Side-chain replacements in a minibinder against a HEPN domain protein

The surface this binder covers is a mostly helical face of a HEPN domain-containing protein from Bacillota. A strip of valine, leucine and isoleucine side chains runs across it, bordered by arginines, acidic residues and a few aromatic rings, some of them on neighbouring loops.

Target sequence, possibly one domain of the full protein: MGRRRDRSGDSRRYYDWLANAKEDLDAAEILLDSDSTLNACAFHCQQCAEKALKGYVLFKTHQHLDGHNLAWLCRQAMKIDRRFSEWLDESVILNRYYIETRYPADIPLNLDYKTVNRAYDMARSMYRFICDEVYENSDTED

Starting binder, 74 residues: SALLEEYAERFEEAAEAGDKEEGLRLLEEYLAEGGDFYDVADAIFNLEEEYYDAKEYDAAKVFYYLIRVLVERR

Predicted structure:
């Protein structure tokens, strides 16, 4: 029986991770439409990428990765497919948006639309690439 | 790596002293010595989490400052 009891989205099935990543991407898309929600949008972009990477690594290796370090997660995916290096710098940038939620009163994060739209484009492109590799490239012939 | 392990210890000492300027100096020194940017970025992200989870908030803020510097270099 599973030794990890998890109500935080810690699933051993890769498709649950990808479904949850999609929910974050959809939330980010909605939140991008208002200046007052740009910080929240950026957070959901980070969450989308994190969950997508966790799902990808689970699919390819059956290993469950923990934590919120997006740059590290991206580097684990690079061990499987070097094309993930394309997102390494963005993963460093997005990782701050998760960490920022710990310091709301001390060091305010003032994001503008251009910056957050880039974060959204990154999360969407990584999510699409992962889904292509997991779902479309997993087809087999008779 | 041995280089990163040495610097990690020095980063912790600077953070425990609340010394953001020393933390920045160490980061610049590590990179100037040929240290890998993504290795030190991973280390600093992990150290921030460790000190934050331990409720060592003054030290965690030093690492958060360094995270902002790392992001600005991207």
């Amino acid at each position: 029986m599973g030794r990890r009891r998890d109500r935080s989205g810690d699933s051993r099935r890769y498709y649950d991770w990808l479904a949850n990543a999609k929910e974050d991407l959809d939330a980010a898309e909605i939140l991008l439409d208002s200046d007052s929600t740009l910080n929240a949008c950026a957070f959901h972009c980070q969450q989308c990428a994190e969950k997508a990477l966790k799902g990808y690594v689970l699919f390819k290796t059956h290993q469950h990765l923990d934590g919120h370090n997006l740059a590290w997660l991206c580097r684990q995916a690079m061990k499987i497919d070097r094309r993930f290096s394309e997102w390494l710098d963005e993963s460093v940038i997005l990782n701050r948006y998760y960490i920022e939620t710990r310091y709301p009163a001390d060091i305010p994060l003032n994001l503008d639309y251009k910056t957050v739209n880039r974060a959204y484009d990154m999360a969407r492109s990584m999510y699409r690439f992962i889904c292509d590799e997991v779902y479309e490239n997993s087809d087999t012939e008779d | 790596s041995a280089l990163l392990e040495e610097y990690a210890e020095r980063f912790e000492e600077a953070a425990e002293a609340g010394d953001k300027e020393e933390g920045l100096r160490l980061l610049e020194e590590y990179l100037a010595e040929g240290g890998d940017f993504y290795d030190v970025a991973d280390a600093i992200f992990n150290l921030e989490e460790e000190y934050y989870d331990a409720k060592e908030y003054d030290a965690a803020k030093v690492f958060y400052y360094l995270i902002r510097v790392l992001v600005e270099r991207r």

The binder meets the target mainly through its third and fourth helices. On helix 3, Tyr38 and Phe45 rest against the hydrophobic strip, while Asp39, Asp42 and Glu48 pair with target arginines. Helix 4 adds Tyr64, Ile67 and Val71 along the same strip.

All structures here, and every rise or fall in binding, are computed predictions that no experiment has checked. Each trial makes one or two replacements in the baseline, meaning the best design so far, and is compared with it.

1. Glutamate in place of Tyr52, together with leucine in place of Tyr64, gives a large predicted loss. On helix 4, Tyr64 lies against target Ile99, Glu100, Tyr103 and Ile107 and hydrogen-bonds to Glu100. Leucine reaches only Glu100 and Ile107 and has no hydroxyl for the bond. On helix 3, position 52 shifts from target Arg102 to Tyr103, and binder Glu48 loses its salt bridge to Arg102. Either missing ring could be responsible.

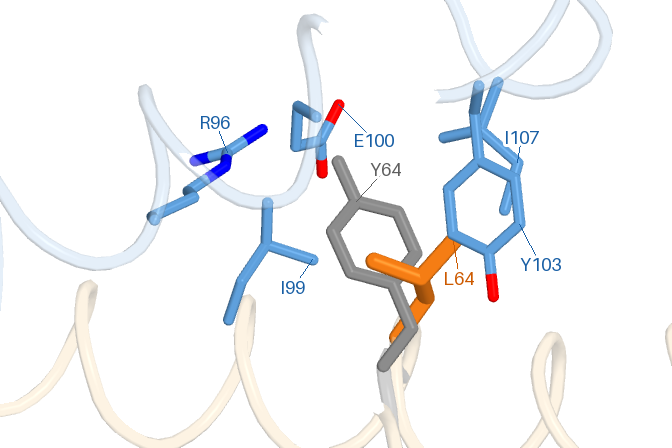
Leucine in place of Tyr64, with the old side chain gray, the new one orange, and target Arg96, Ile99, Glu100, Tyr103 and Ile107 blue. In every panel, a dashed line is a polar contact in that particular model; a bond that most other predictions lack is treated as absent in the text.

2. With glutamate in place of Asp39, the predicted effect is negative. The aspartate, on helix 3, forms a salt bridge with target Arg75, whereas glutamate only grazes that residue. The charge is the same, so the extra methylene probably carries the carboxylate out of pairing position.

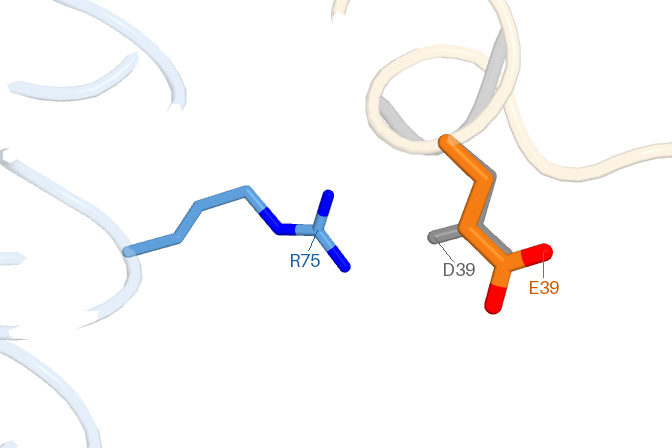
Glutamate in place of Asp39, beside target Arg75.

3. Histidine in place of Glu48 brings a large predicted gain. This helix 3 position keeps its contact with target Ile99 and its hydrogen bond to Tyr103, but gives up the salt bridge to Arg102. Binder Glu49 takes over that pairing, and binder Phe45 gains contact with target His68, although binder Val71 loses touch with target Arg96. A plausible reading is that histidine suits the partly nonpolar site while its neighbour satisfies the arginine. His48 joins the baseline.

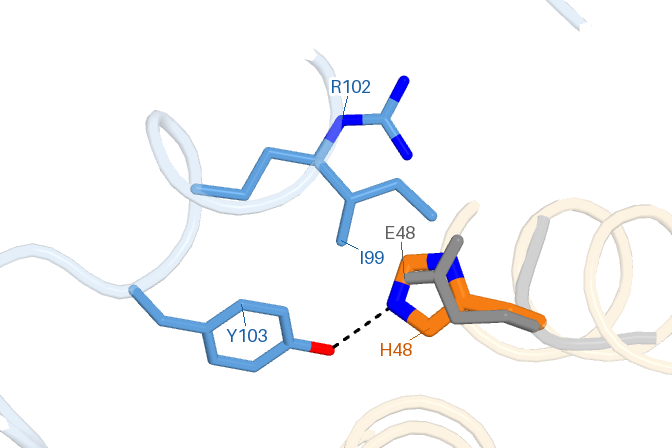
Histidine in place of Glu48, with target Ile99, Arg102 and Tyr103.

4. With phenylalanine in place of Tyr38 and tyrosine in place of Asp42, the modelled interface deteriorates sharply. In the baseline, Tyr38 sits against target Arg75, Leu88 and Val92 and hydrogen-bonds to Asp89, while Asp42, a turn along helix 3, touches target Trp72 and pairs with Arg75. The variant cannot be placed reliably on the target, so its contacts are unknown. The missing hydroxyl, the missing charge and the added bulk are all possible causes.

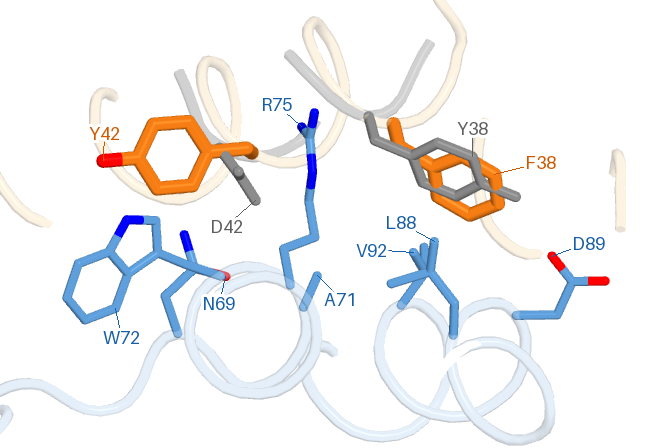
Phenylalanine in place of Tyr38 and tyrosine in place of Asp42, with target residues including Trp72, Arg75, Asp89 and Val92.

5. Tyrosine in place of Asn46 leaves predicted binding about where it was. The asparagine, on helix 3, hydrogen-bonds to target Asn69, and the tyrosine finds no lasting partner. Binder Ile67 also loses contact with target Arg96. The hydrogen bond appears dispensable, but with nothing gained the baseline keeps Asn46.

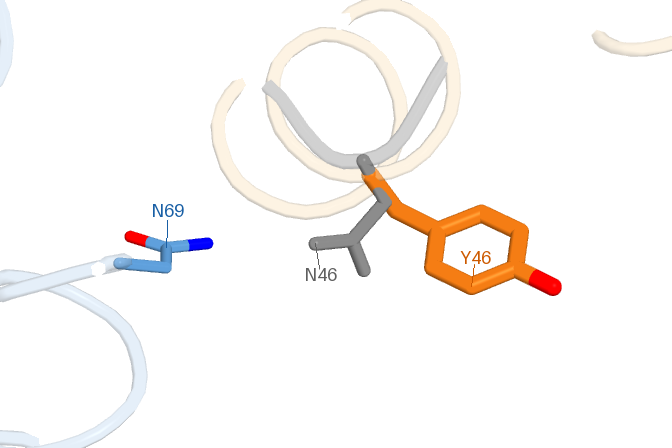
Tyrosine in place of Asn46, near target Asn69.

6. The binder takes alanine in place of Val71, and the modelled interface improves. Valine, near the end of helix 4, touches target Val92 and Ile93, while alanine rests against Arg96 instead. The smaller side chain may let the helix settle more comfortably against the target. Ala71 is carried forward with His48.

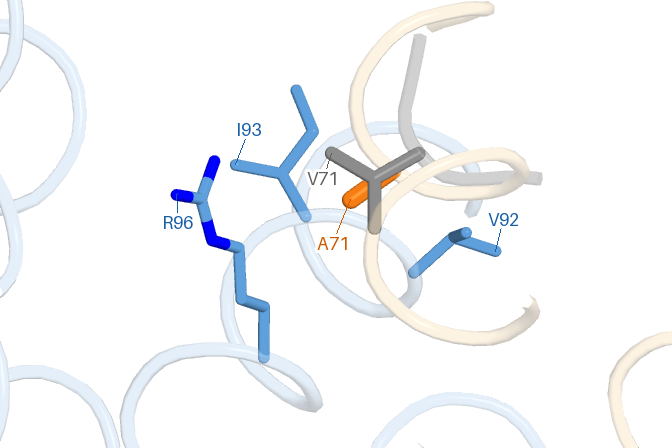
Alanine in place of Val71, facing target Val92, Ile93 and Arg96.

7. For arginine in place of Ala17, the predicted effect is neutral. The position is on helix 1, away from the binding face, and neither side chain makes a persistent contact with the target. That probably explains why the added size and charge matter so little. Ala17 stays.

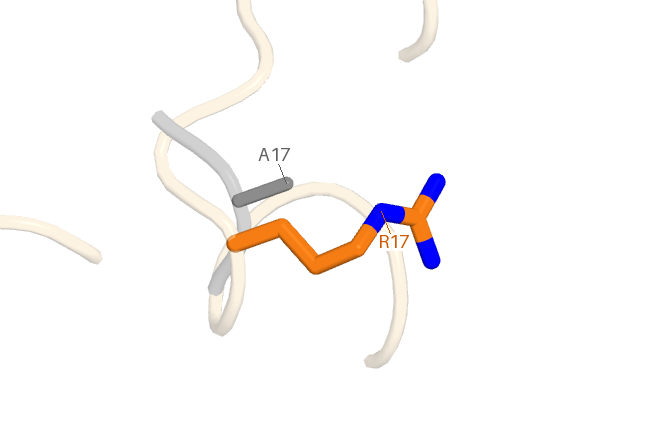
Arginine in place of Ala17, with no target residue close enough to draw.

8. Combining lysine in place of Glu49 with phenylalanine in place of Tyr52 produces a large predicted loss. Of these two helix 3 positions, 52 changes little, since phenylalanine still lies against target Arg102 and Tyr103. Lysine, however, loses the salt bridge to Arg102 and makes no stable contact. The charge reversal is the likelier cause, though the pair does not isolate it.

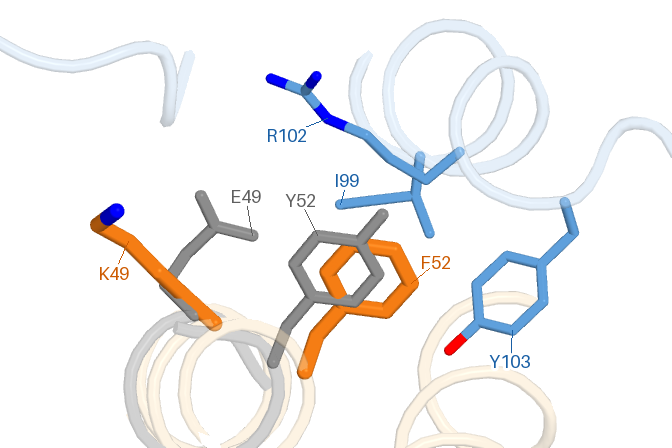
Lysine in place of Glu49 and phenylalanine in place of Tyr52, with target Ile99, Arg102 and Tyr103.

9. With tryptophan in place of Glu49 and glutamine in place of Glu72, the predicted effect is strongly negative. Tryptophan spreads over target Tyr98, Ile99 and Arg102 but cannot form the salt bridge. On helix 4, position 72 loses only a glancing contact with target Arg96, and binder Tyr64 loses its hydrogen bond to target Glu100. Taken with trial 8, this suggests that an acid at 49 is worth more than extra nonpolar contact.

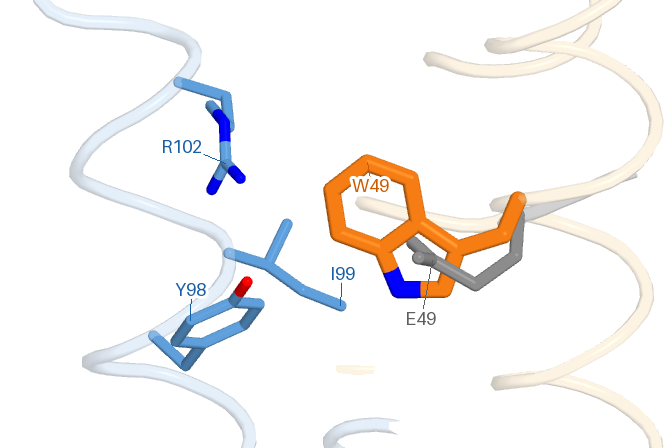
Tryptophan in place of Glu49, with target Tyr98, Ile99 and Arg102.

10. Valine in place of Ile67 and valine in place of Arg68 together make no appreciable predicted difference. On helix 4, Val67 keeps the contact with target Arg96 and adds Ile99. Val68 also stays against Arg96, while removing a positive charge from beside it. Both look sensible chemically, yet the pair brings no advantage and the baseline stands.

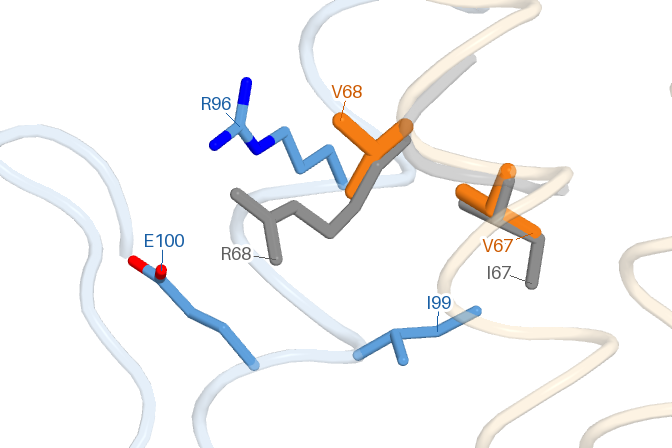
Valine in place of both Ile67 and Arg68, with target Arg96, Ile99 and Glu100.

11. With valine in place of Arg68 alone, the modelled interface holds steady. Again the contact with target Arg96 survives and the close approach of like charges disappears. Perhaps that repulsion costs little because flexible arginines can turn their charges toward water. Comparison with trial 10 implies that valine at 67 is also roughly neutral in this setting.

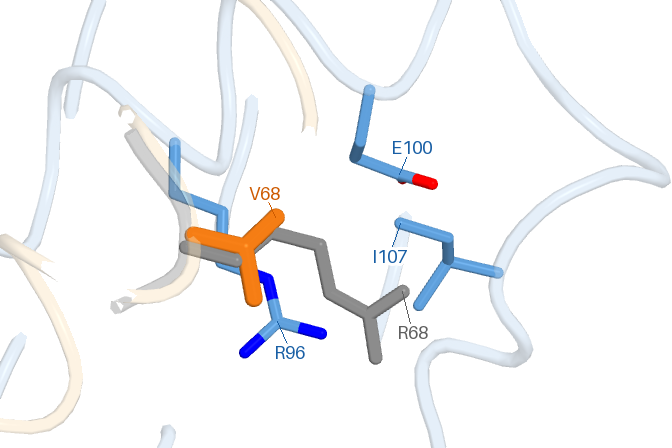
Valine in place of Arg68, with target Arg96, Glu100 and Ile107.

12. Serine in place of Phe45, paired with threonine in place of Ala71, leads to a large predicted loss. From the middle of helix 3, Phe45 covers target His68, Asn69, Asn95 and Ile99, whereas serine only touches Asn69 and hydrogen-bonds to Asn95. Threonine contacts target Val92, Ile93 and Arg96, with a hydrogen bond to the last, but binder Arg74 leaves Val92. The new polar bonds apparently cannot make up for the lost ring, the added bulk at 71, or both.

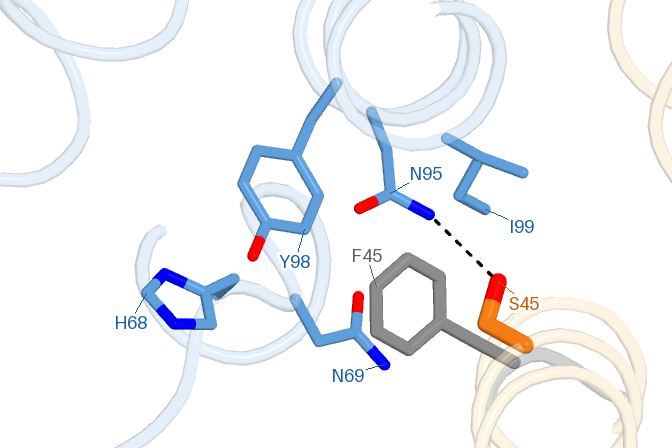
Serine in place of Phe45, with target His68, Asn69, Asn95, Tyr98 and Ile99.

13. Given glutamine in place of Asp42 and serine in place of Phe45, the modelled interface deteriorates. Glutamine stays against target Trp72 and adds a backbone hydrogen bond with Asn69, but its link to Arg75 is a hydrogen bond without the charge pairing. Serine offers only a bond to target Asn95. Binder Tyr38 also stops nestling against Arg75, and binder Tyr64 loses its bond to target Glu100. Ser45 is common to this trial and the previous one, which casts suspicion on it without settling the matter.

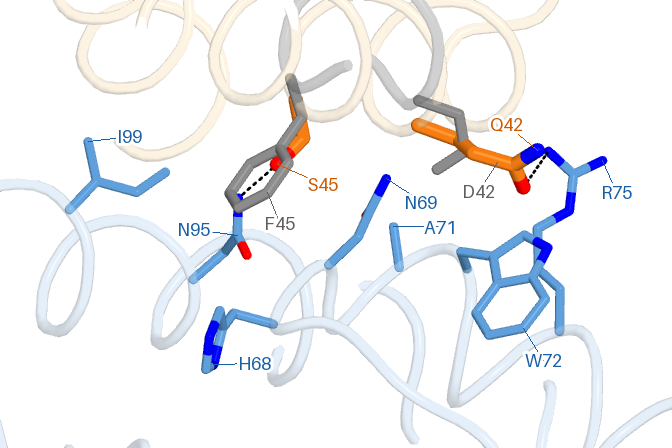
Glutamine in place of Asp42 and serine in place of Phe45, with target residues including Asn69, Trp72, Arg75 and Asn95.

14. For phenylalanine in place of His48 with glycine in place of Ala71, the predicted loss is large. Phenylalanine still touches target Ile99 and Tyr103 but cannot hydrogen-bond to the tyrosine, which also loses contact with binder Tyr64. Glycine gives up target Arg96, only skims Val92 and Ile93, and generally destabilizes helices. Either replacement, or both, could account for the result.

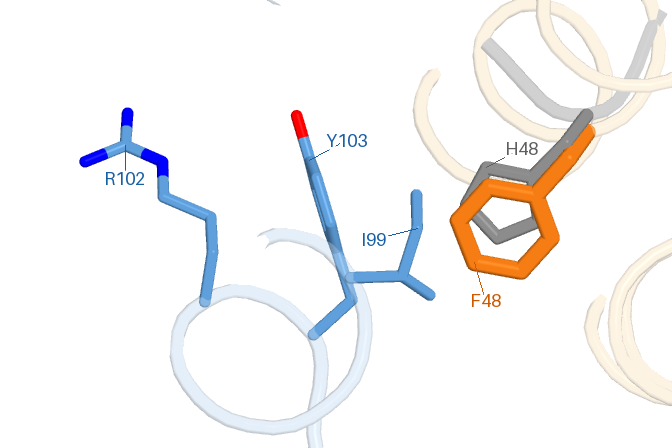
Phenylalanine in place of His48, with target Ile99, Arg102 and Tyr103.

15. Glutamate in place of Asp42, along with valine in place of Ile67, yields a predicted gain. Glutamate keeps the contact with target Trp72 and the salt bridge to Arg75, and adds a backbone hydrogen bond with Asn69. Valine touches target Ile99 as well as Arg96. Elsewhere, binder Ala41 meets target Val92, and binder Arg74 gains a backbone hydrogen bond with target Arg118. Trials 10 and 11 hint that glutamate contributes more, but it is not tested alone. Both replacements enter the baseline.

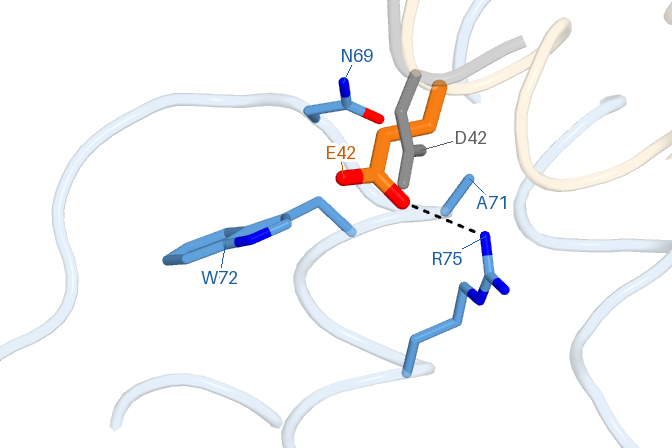
Glutamate in place of Asp42, with target Asn69, Ala71, Trp72 and Arg75.

16. Histidine in place of Glu42 has a strongly negative predicted effect. It preserves the backbone bond with target Asn69 and the contact with Trp72, but the salt bridge to Arg75 is gone. So are the backbone bonds from binder Tyr38 and Arg74 to target Arg75 and Arg118, and a baseline salt bridge between binder Glu72 and target Arg96. The negative charge at 42 seems to help hold the whole binder in position.

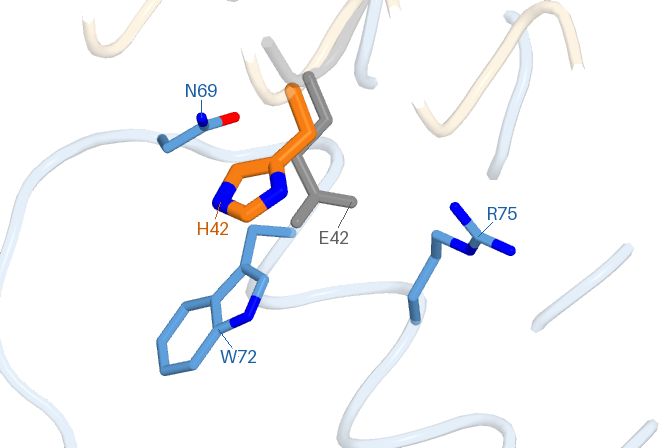
Histidine in place of Glu42, with target Asn69, Trp72 and Arg75.

17. Alanine in place of Phe45 results in a predicted loss. In this baseline the ring spans target His68, Asn69, Asn95, Tyr98 and Ile99, while a methyl group scarcely reaches the two asparagines. Binder Tyr38 loses its close fit against target Arg75, and binder Glu72 its pairing with target Arg96. As a single replacement, this supports what the serine variants suggest, that the patch favors a large side chain.

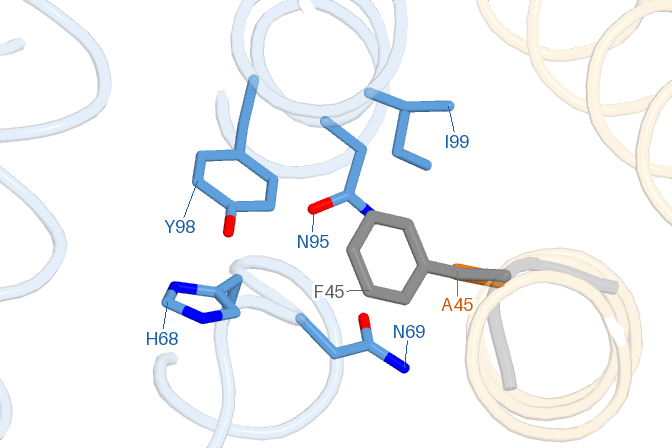
Alanine in place of Phe45, with target His68, Asn69, Asn95, Tyr98 and Ile99.

18. With isoleucine in place of Ala71, the modelled interface deteriorates severely. Both side chains touch target Ile93 and Arg96, so the differences show up nearby: binder Glu72 loses its salt bridge to Arg96, and binder Arg74 no longer lies snugly against target Asp89 and Val92. The branched side chain probably props the end of helix 4 away, which also fits the advantage of alanine over valine.

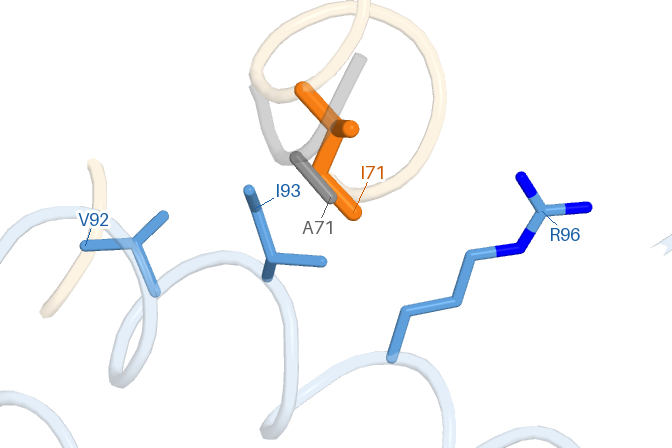
Isoleucine in place of Ala71, facing target Val92, Ile93 and Arg96.

19. Tyrosine in place of Arg68 leaves the prediction essentially unchanged. Like valine, it stays against target Arg96 and removes the neighbouring positive charge. Three very different side chains fare alike here, so the position appears tolerant, and Arg68 remains.

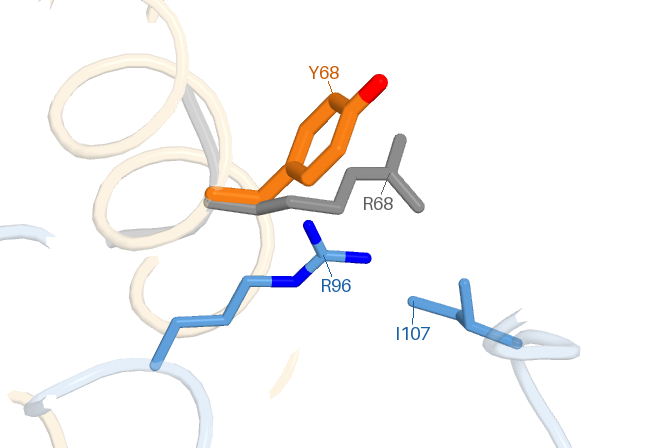
Tyrosine in place of Arg68, with target Arg96 and Ile107.

The best design overall is the one from trial 15, with glutamate in place of Asp42, histidine in place of Glu48, valine in place of Ile67 and alanine in place of Val71. It shows a large predicted gain over the start, and its interface is modelled with confidence.

Final binder: SALLEEYAERFEEAAEAGDKEEGLRLLEEYLAEGGDFYDVAEAIFNLHEEYYDAKEYDAAKVFYYLVRVLAERR

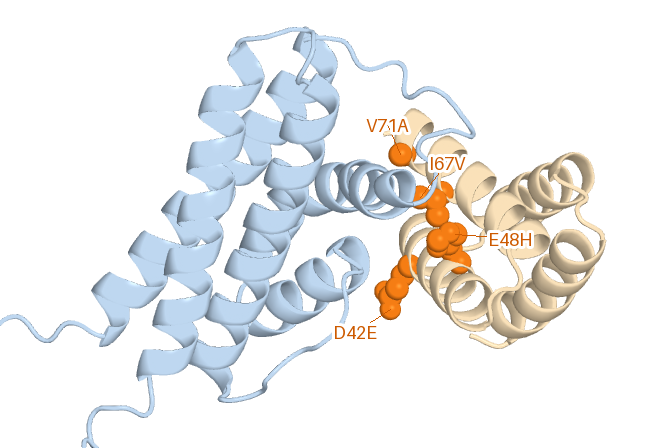
The whole final complex, with the target pale blue, the binder pale orange and the side chains that differ from the start as orange spheres.

For this target, the predictions favor aromatic rings over the hydrophobic strip and well-placed acids facing the arginines around it. Among the binder's rings, Phe45 has the most direct support, while Tyr38, Tyr52 and Tyr64 look worth keeping on the evidence of paired replacements. The favored acids are aspartate at 39 and glutamate at 42 for target Arg75, and glutamate at 49 for target Arg102. At binder position 48 the preference is histidine, which can both rest on target Ile99 and hydrogen-bond to Tyr103. On helix 4, position 71 does best with a small alanine, and valine suits 67. Binder positions 17, 46 and 68 tolerate the replacements tried.

The predictions argue against removing the negative charge at binder position 42 or, less certainly, 49, and against lengthening Asp39, shrinking Phe45 or putting a bulky branched residue at 71. Added contacts or hydrogen bonds are not expected to help much when they cost one of these rings or charge pairs.